Scientist: What surface of the target does this binder cover?

Colleague: A helical face of a bacterial DUF1844 domain-containing protein, where nonpolar and aromatic side chains lie among charged ones. The binder is a nanobody. All structures and binding effects here come from computation, not measurement.

Scientist: The target sequence is: MQSYALSAAECTLLHQAAGMAGDRLSRHENDAGVRVMETLIAQLETQPAKVRLSELQREVLGKMLMNISYDLLQADEDGQSALAETLAERLFEDEQGETE

The starting nanobody is: QVQLQESGGGLVQAGGSLRLSCAASGNLISRLAMGWYRQAPGKEREFVASISDKGSTDYADSVKGRFTISRDNAKNTVYLQMNSLKPEDTAVYYCAVSFWFPPIPGLDFDYWGQGTQVTVSS

In silico complex, binder last:
Amino acid sequence: MQSYALSAAECTLLHQAAGMAGDRLSRHENDAGVRVMETLIAQLETQPAKVRLSELQREVLGKMLMNISYDLLQADEDGQSALAETLAERLFEDEQGETE
Amino acid sequence: QVQLQESGGGLVQAGGSLRLSCAASGNLISRLAMGWYRQAPGKEREFVASISDKGSTDYADSVKGRFTISRDNAKNTVYLQMNSLKPEDTAVYYCAVSFWFPPIPGLDFDYWGQGTQVTVSS
């Protein structure tokens, strides 16, 4: 588990990524994964200043953020695309969002 | 956006070998799964092989033991080494990438190349 500080815009993107991940997990009948994403979505709806993510969550959400980034770039939303890409890079790296 | 360019196709006699390459452009390509599909005339596109961003591979039963997928992340390139080629391997071979990780079946690829023709004569 690692903690990540989130801006409001990053929280919105991560919420979208969790929704997309949940949809793919549901199509493949991974009920446990769906429950993990539903819990994360509920947390993100409170607009928290930070979130804790497991290694598996970081990988899955990072890949969904890349999907979002490419979709946004195709829609000429360059600023939001770059934000999604930067957030994905943060999730792919072994960075400590907060030290205990 | 992702752009994919296949190369290395051609005409080869049965029992021969070919090596296909697919150069990908786009940010963070090394974090994506890459793979190959093929489509023979009059048939649907079928899965051939995939390699995850972590190097884990999967193969269709029809090619297992004859084909080898590999990737070079420094070049954002995936390769398909095809040995012991048979006439039934004749198809257009498509490179593909996926934003999704492999507990989901490898049919969930999101971007595709234009394809390269492989023809195996008897």
């Amino acid at each position: 588990m690692q903690s990540y500080a989130l801006s409001a815009a990053e929280c919105t993107l991560l919420h979208q990524a969790a929704g997309m991940a949940g949809d793919r997990l549901s199509r493949h009948e991974n009920d446990a994964g769906v429950r993990v994403m539903e819990t994360l979505i509920a947390q993100l709806e409170t607009q928290p200043a930070k979130v804790r993510l497991s290694e598996l969550q970081r990988e899955v959400l990072g890949k969904m953020l890349m999907n979002i980034s490419y979709d946004l770039l195709q829609a000429d939303e360059d600023g939001q695309s770059a934000l999604a890409e930067t957030l994905a890079e943060r999730l792919f790296e072994d960075e400590q969002g907060e030290t205990e | 956006q992702v752009q994919l360019q296949e190369s290395g196709g051609g005409l080869v006699q049965a029992g021969g070998s070919l090596r296909l390459s697919c150069a990908a452009s786009g940010n963070l390509i090394s974090r994506l799964a890459m793979g190959w599909y093929r489509q023979a005339p009059g048939k649907e596109r079928e899965f051939v092989a995939s390699i995850s961003d972590k190097g884990s591979t999967d193969y269709a039963d029809s090619v297992k033991g004859r084909f080898t997928i590999s990737r070079d992340n420094a070049k954002n390139t995936v390769y398909l080494q095809m040995n012991s080629l048979k006439p039934e391997d004749t198809a257009v071979y498509y490179c593909a990438v996926s934003f999704w990780f492999p507990p989901i079946p490898g049919l969930d690829f999101d971007y595709w190349g234009q394809g390269t023709q492989v023809t195996v004569s008897s």

Numbering runs sequentially along each chain, not by an antibody scheme. In the binder's CDR1, Arg31 rests against target Phe92 and hydrogen-bonds to its backbone. Is Arg31Tyr a gain or a loss?

Colleague: A predicted loss. The variant has no reliable placement on the target, so the cause is unclear.

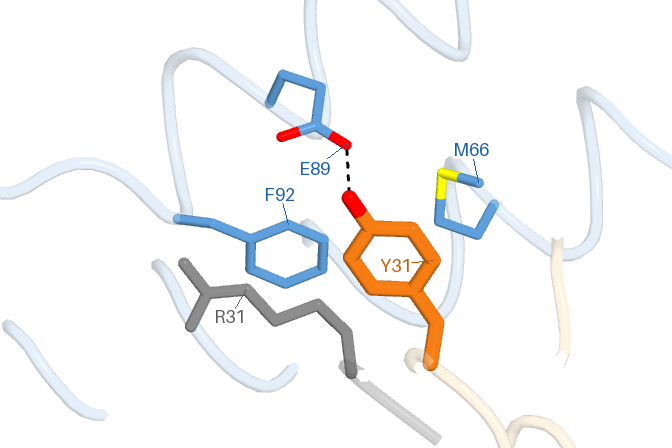
Arg31Tyr near target Met66, Glu89 and Phe92, with the old side chain gray, the new one orange and target residues blue. Here and below, any dashes link polar atoms that lie close in one sampled model; a bond that most other predictions lack is treated as absent in the text.

Scientist: Binder Asn27 hydrogen-bonds to target Tyr70 and Glu85. In CDR3, Phe99 lies against target Met66, Asn67 and Tyr70, and Ile104 against His28. How would you rate Asn27Ile + Phe99Tyr + Ile104Ala?

Colleague: Negative for predicted affinity. No convincing complex emerges, and no single mutation can be blamed.

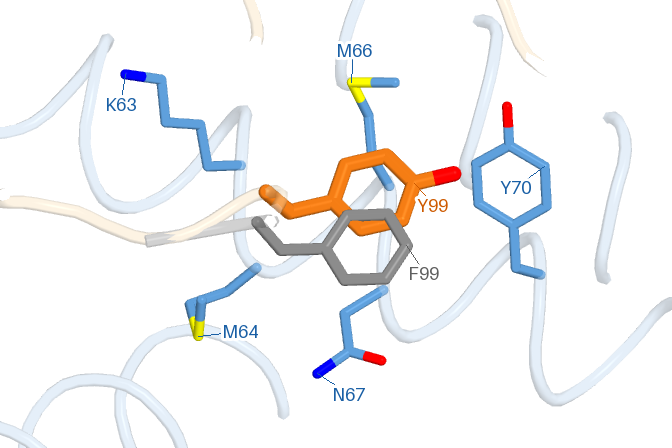
Phe99Tyr overlaid on the earlier pose, near target Met66, Asn67 and Tyr70.

Scientist: Suppose Pro102Ile is introduced in CDR3, where the proline has no steady target contact. What happens?

Colleague: Predicted binding improves, making this the current lead. Ile102 has no steady contact either, but binder Arg31 now reaches target Met66, and Asp108 gains a backbone hydrogen bond with target Arg24. Removing proline's constraint may let the loop settle better.

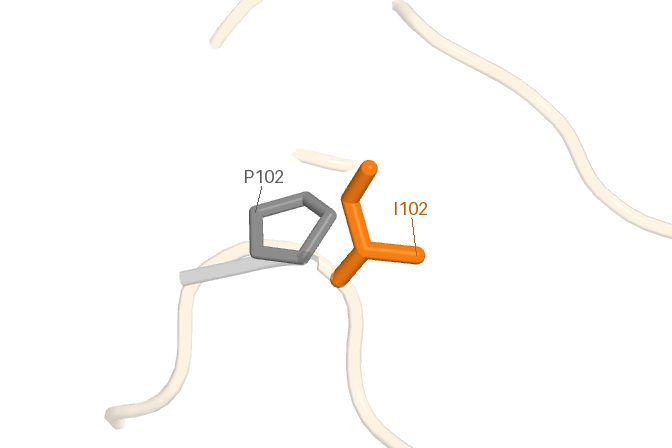
Pro102Ile, with no target residue close enough to draw.

Scientist: Binder Asp110, in CDR3, forms a salt bridge with target Arg24. Does Asp110Gln help, or is it a liability?

Colleague: A predicted liability. Glutamine only grazes target Asn67 and Asp71, and some contacts with target Met66 and Glu59 disappear. A neutral amide probably cannot replace the charge pairing.

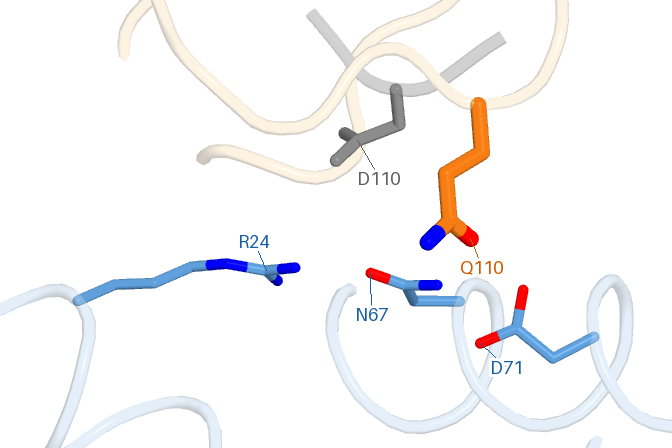
Asp110Gln with target Arg24, Asn67 and Asp71.

Scientist: Would Ile104Gly, removing the side chain that touches target His28, be a step backward?

Colleague: Yes, modelled binding worsens. Glycine makes no lasting contact, and binder Phe101 leaves target Glu59. Lost packing or a looser loop could be responsible.

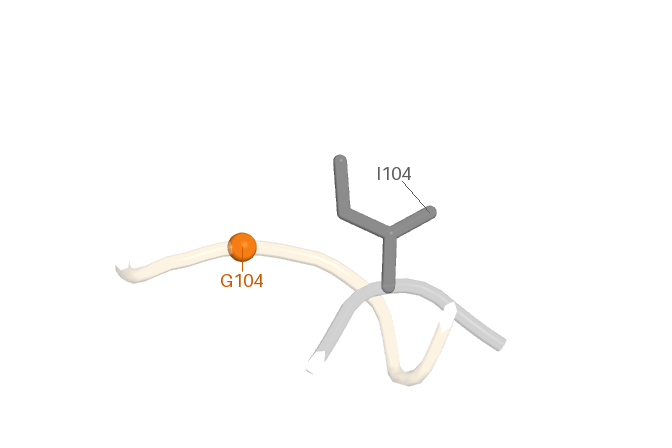
Ile104Gly, with the old binder laid onto the new pose and no target residue close enough to draw.

Scientist: Binder Tyr111, in CDR3, sits against target Tyr70 and Gln74 and hydrogen-bonds to Asp71. Is Tyr111Trp a gain or a loss?

Colleague: A loss, as modelled. Tryptophan keeps the packing but not the Asp71 bonds, and its extra bulk apparently offers nothing in return.

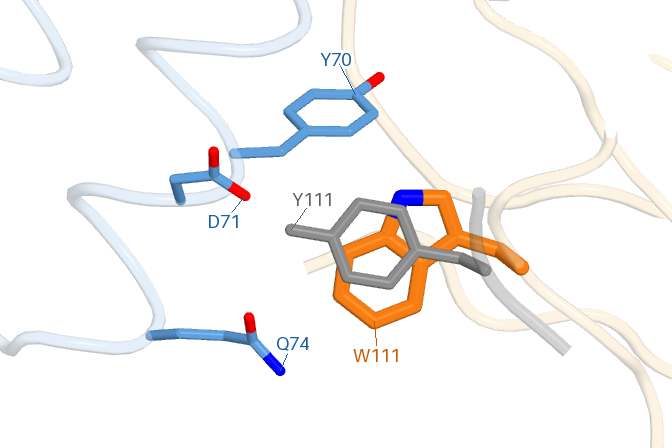
Tyr111Trp with target Tyr70, Asp71 and Gln74.

Scientist: In CDR1, Asn27 bonds to target Tyr70 and Glu85, while Leu32 touches target Met66 and Tyr70. Rate Asn27Leu + Leu32Phe for affinity.

Colleague: Negative, by prediction. Phe32 keeps the same partners, but Leu27 merely leans on Tyr70. Binder Leu28 and Arg31 lose target Met66, although Val2 gains a backbone hydrogen bond to target Gln74. The lost polar bonds may matter, but neither mutation is isolated.

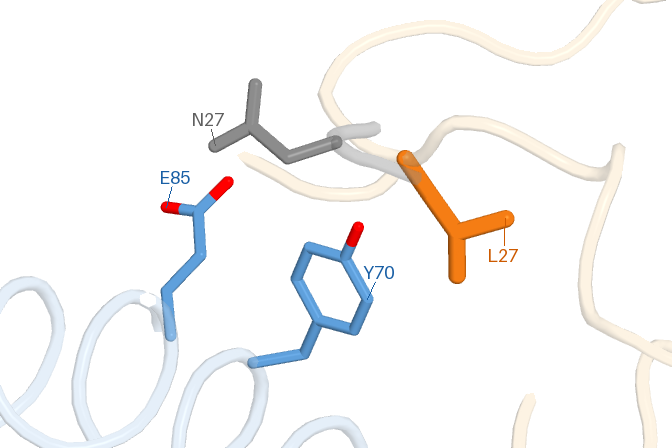
Asn27Leu with target Tyr70 and Glu85.

Scientist: Binder Phe101, in CDR3, contacts target Glu59, Val60 and Lys63, and Asn27 and Tyr111 still make their hydrogen bonds. Suppose Asn27Val + Phe101Lys + Tyr111His goes in?

Colleague: Binding is expected to weaken greatly, with no dependable bound arrangement. Putting a charge in place of a packing ring while disturbing two hydrogen-bonding sites may be too much together.

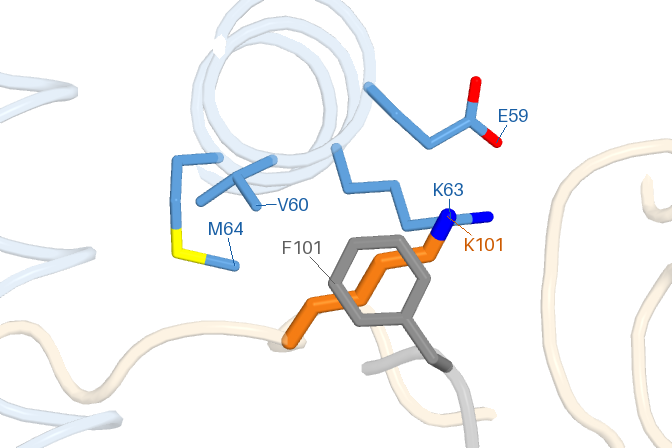
Phe101Lys overlaid on the earlier pose, near target Glu59, Val60, Lys63 and Met64.

Scientist: Binder Arg31 now touches target Met66 and Phe92, with a backbone hydrogen bond to Lys63. Ile104 meets target His28, and Tyr111 meets target Tyr70, Asp71 and Gln74. Does Arg31Tyr + Ile104Gly + Tyr111Ile improve binding, or is it a liability?

Colleague: It improves predicted binding, and all three join Pro102Ile in the current lead. Tyr31 keeps Phe92 and the Lys63 bond, Gly104 has no steady partner, and Ile111 keeps only Tyr70. Binder Asn27 loses its bond to target Glu85. These contacts don't explain the gain. Arg31Tyr and Ile104Gly each fared worse alone, so context seems to matter, but Tyr111Ile is untested by itself.

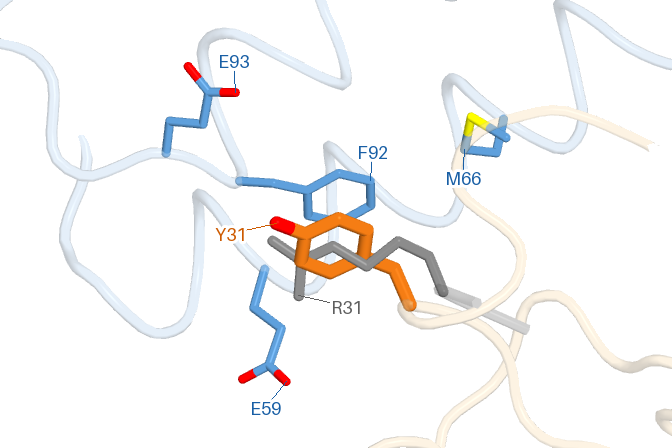
Arg31Tyr with target Glu59, Met66, Phe92 and Glu93.

Scientist: With binder Phe101 against target Glu59, Val60 and Lys63, and Ile111 against target Tyr70, would Phe101Tyr + Ile111Tyr be a step backward?

Colleague: Yes, a large one in the prediction. Tyr111 hydrogen-bonds to target Asp71 and Gln74, but Tyr101 has no stable contact, and CDR1 loses packing against target Glu85 and Glu89. Possibly the added hydroxyl at 101 suits that partly nonpolar site poorly.

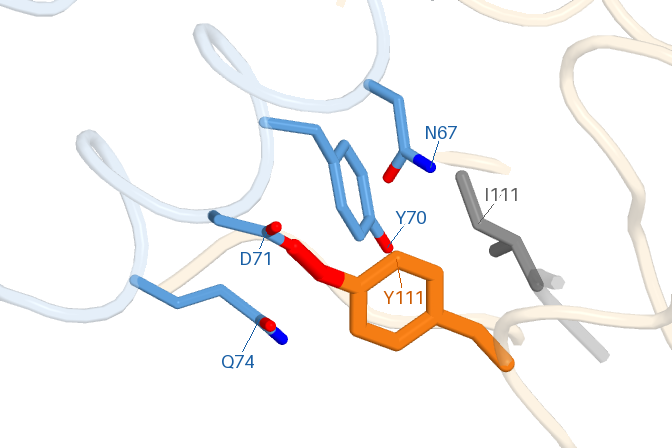
Ile111Tyr with target Asn67, Tyr70, Asp71 and Gln74.

Scientist: Binder Phe99 covers target Met66, Asn67 and Tyr70. Is Phe99Glu a gain or a loss?

Colleague: A large predicted loss, leaving no trustworthy pose. That patch probably favors a ring over a carboxylate, which is costly to remove from water.

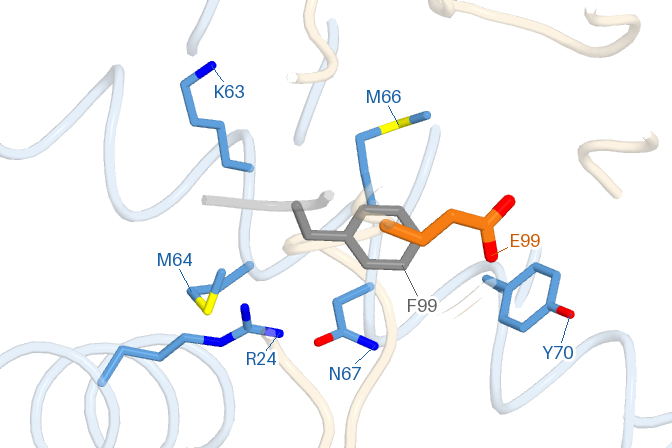
Phe99Glu overlaid on the earlier pose, near target Met66, Asn67 and Tyr70.

Scientist: Binder Tyr31 contacts target Lys63 and Phe92. Asp53, in CDR2, pairs with target Lys63 near the like-charged Glu59, and Phe99 covers the same patch as before. How does Tyr31Phe + Asp53Asn + Phe99Met rate?

Colleague: Strongly negative for computed affinity, and the binder's placement is uncertain. Losing the salt bridge or the ring at 99 could contribute, but the effects can't be separated.

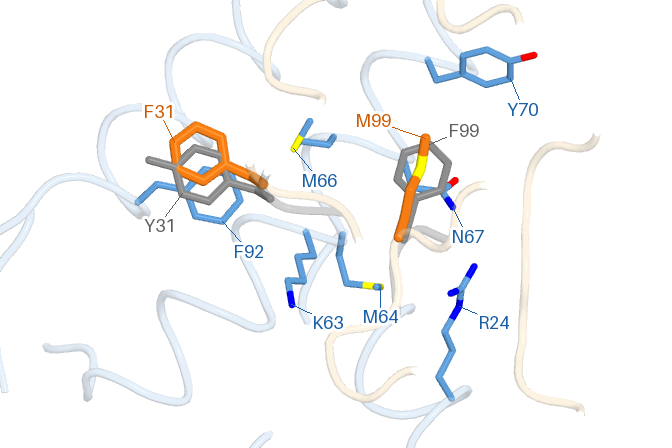
Phe99Met and Tyr31Phe with target Lys63, Met66, Asn67, Tyr70 and Phe92.

Scientist: In CDR3, Trp100 spans target Arg24, Leu25, His28, Val60 and Met64, while Ile102 just brushes His28. Suppose Trp100Gly + Ile102Ser is introduced?

Colleague: Binding is predicted to improve, and this becomes the current lead. Gly100 hardly touches the target, while Ser102 rests on His28. Binder Phe101 leaves target Lys63 and now lies against Ala21, Arg24, Leu25, Val60 and Met64, so it seems to take over much of tryptophan's site. Binder Asn27 regains its bond to target Glu85, and Tyr31 loses its bond to Lys63.

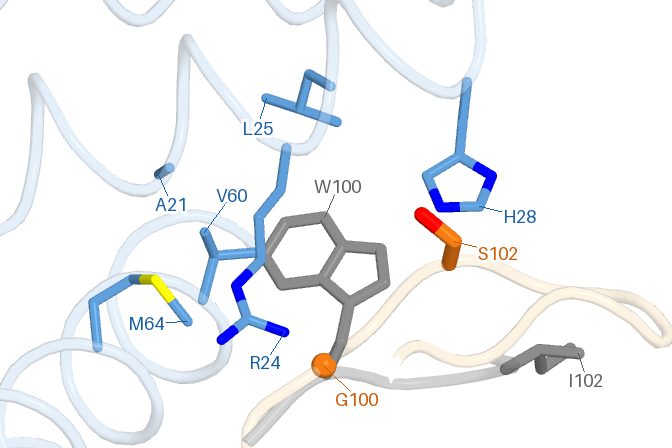
Trp100Gly + Ile102Ser with target Ala21, Arg24, Leu25, His28, Val60 and Met64.

Scientist: Binder Asp110 still pairs with target Arg24. In this setting, is Asp110Gln a help or a liability?

Colleague: A severe liability, as computed. Glutamine hydrogen-bonds to target Asn67 instead. Losses in two backgrounds suggest that the negative charge matters.

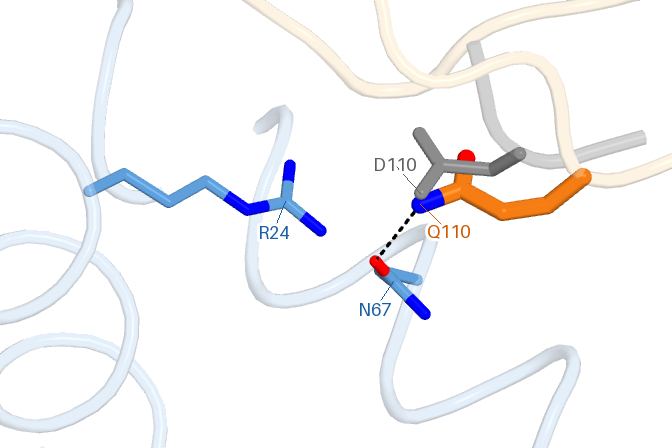
Asp110Gln with target Arg24 and Asn67.

Scientist: Binder Tyr31 leans on target Phe92. Would Tyr31Pro be a step backward?

Colleague: Yes, predicted binding worsens sharply, with no well-defined complex. Proline removes the aromatic ring and may distort CDR1.

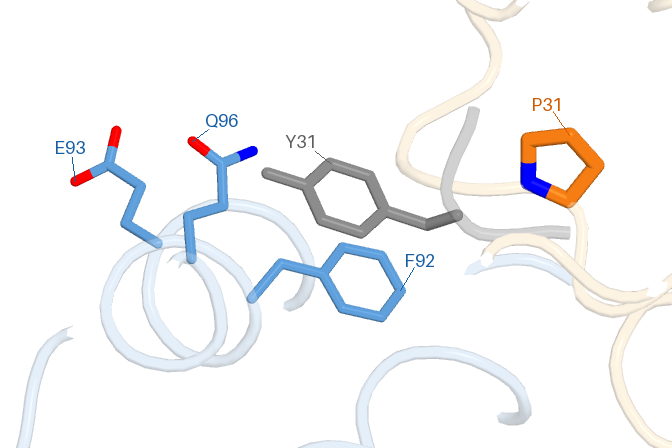
Tyr31Pro overlaid on the earlier pose, near target Phe92, Glu93 and Gln96.

Scientist: In CDR3, Asp108 forms salt bridges with target Arg24 and Arg27, and Phe99 still covers target Met66, Asn67 and Tyr70. Is Phe99Val + Asp108His a gain or a loss?

Colleague: A large modelled loss. Val99 reaches only Asn67, His108 has no steady partner, and binder Asp110 loses its salt bridge too. New contacts from binder Phe101 and Pro103 around target Arg24 apparently cannot make up for the lost packing and charge pairing.

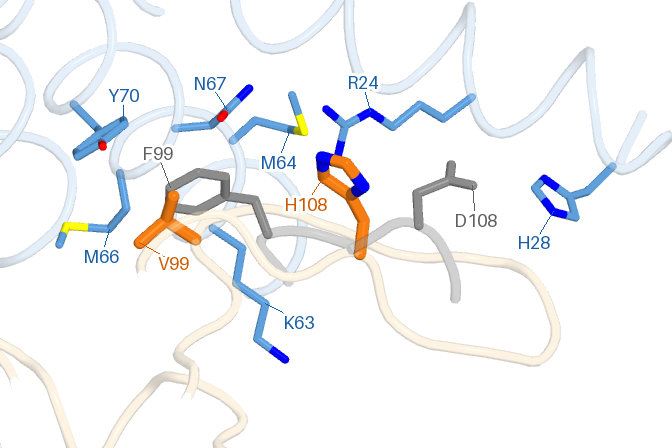
Phe99Val + Asp108His with target Arg24, His28, Met66, Asn67 and Tyr70.

Scientist: Which design comes out best overall?

Colleague: The one carrying Arg31Tyr + Trp100Gly + Pro102Ser + Ile104Gly + Tyr111Ile. It is predicted to bind far better than the start, with a confidently modelled interface.

Its sequence is: QVQLQESGGGLVQAGGSLRLSCAASGNLISYLAMGWYRQAPGKEREFVASISDKGSTDYADSVKGRFTISRDNAKNTVYLQMNSLKPEDTAVYYCAVSFGFSPGPGLDFDIWGQGTQVTVSS

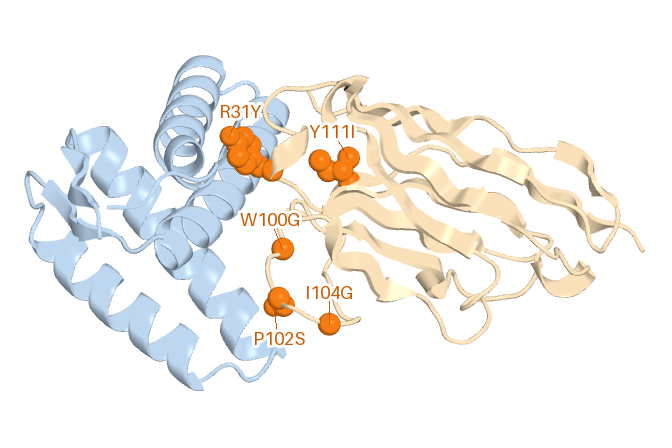
The final complex, with the target pale blue, the binder pale orange and side chains that differ from the start as orange spheres.

Scientist: So what does this target want from a binder?

Colleague: The predictions favor phenylalanine at binder position 99, over target Met66, Asn67 and Tyr70, and at 101, against target Leu25, Val60 and Met64. They favor aspartates at 108 and 110 facing the target's arginines, with the clearest evidence at 110. The best design also keeps binder Asn27 bonded to target Glu85, Leu28 and Tyr31 against target Phe92, and Asp53 paired with target Lys63.

More bulk or more contacts need not help: small residues at 100 and 102 are favored as a pair, and glycine at 104 only in combination. The predictions argue against a charge at 99, neutralizing 110 and proline at 31. Every variant replacing Phe99, Phe101 or Asn27 also fares worse, though mostly alongside other mutations.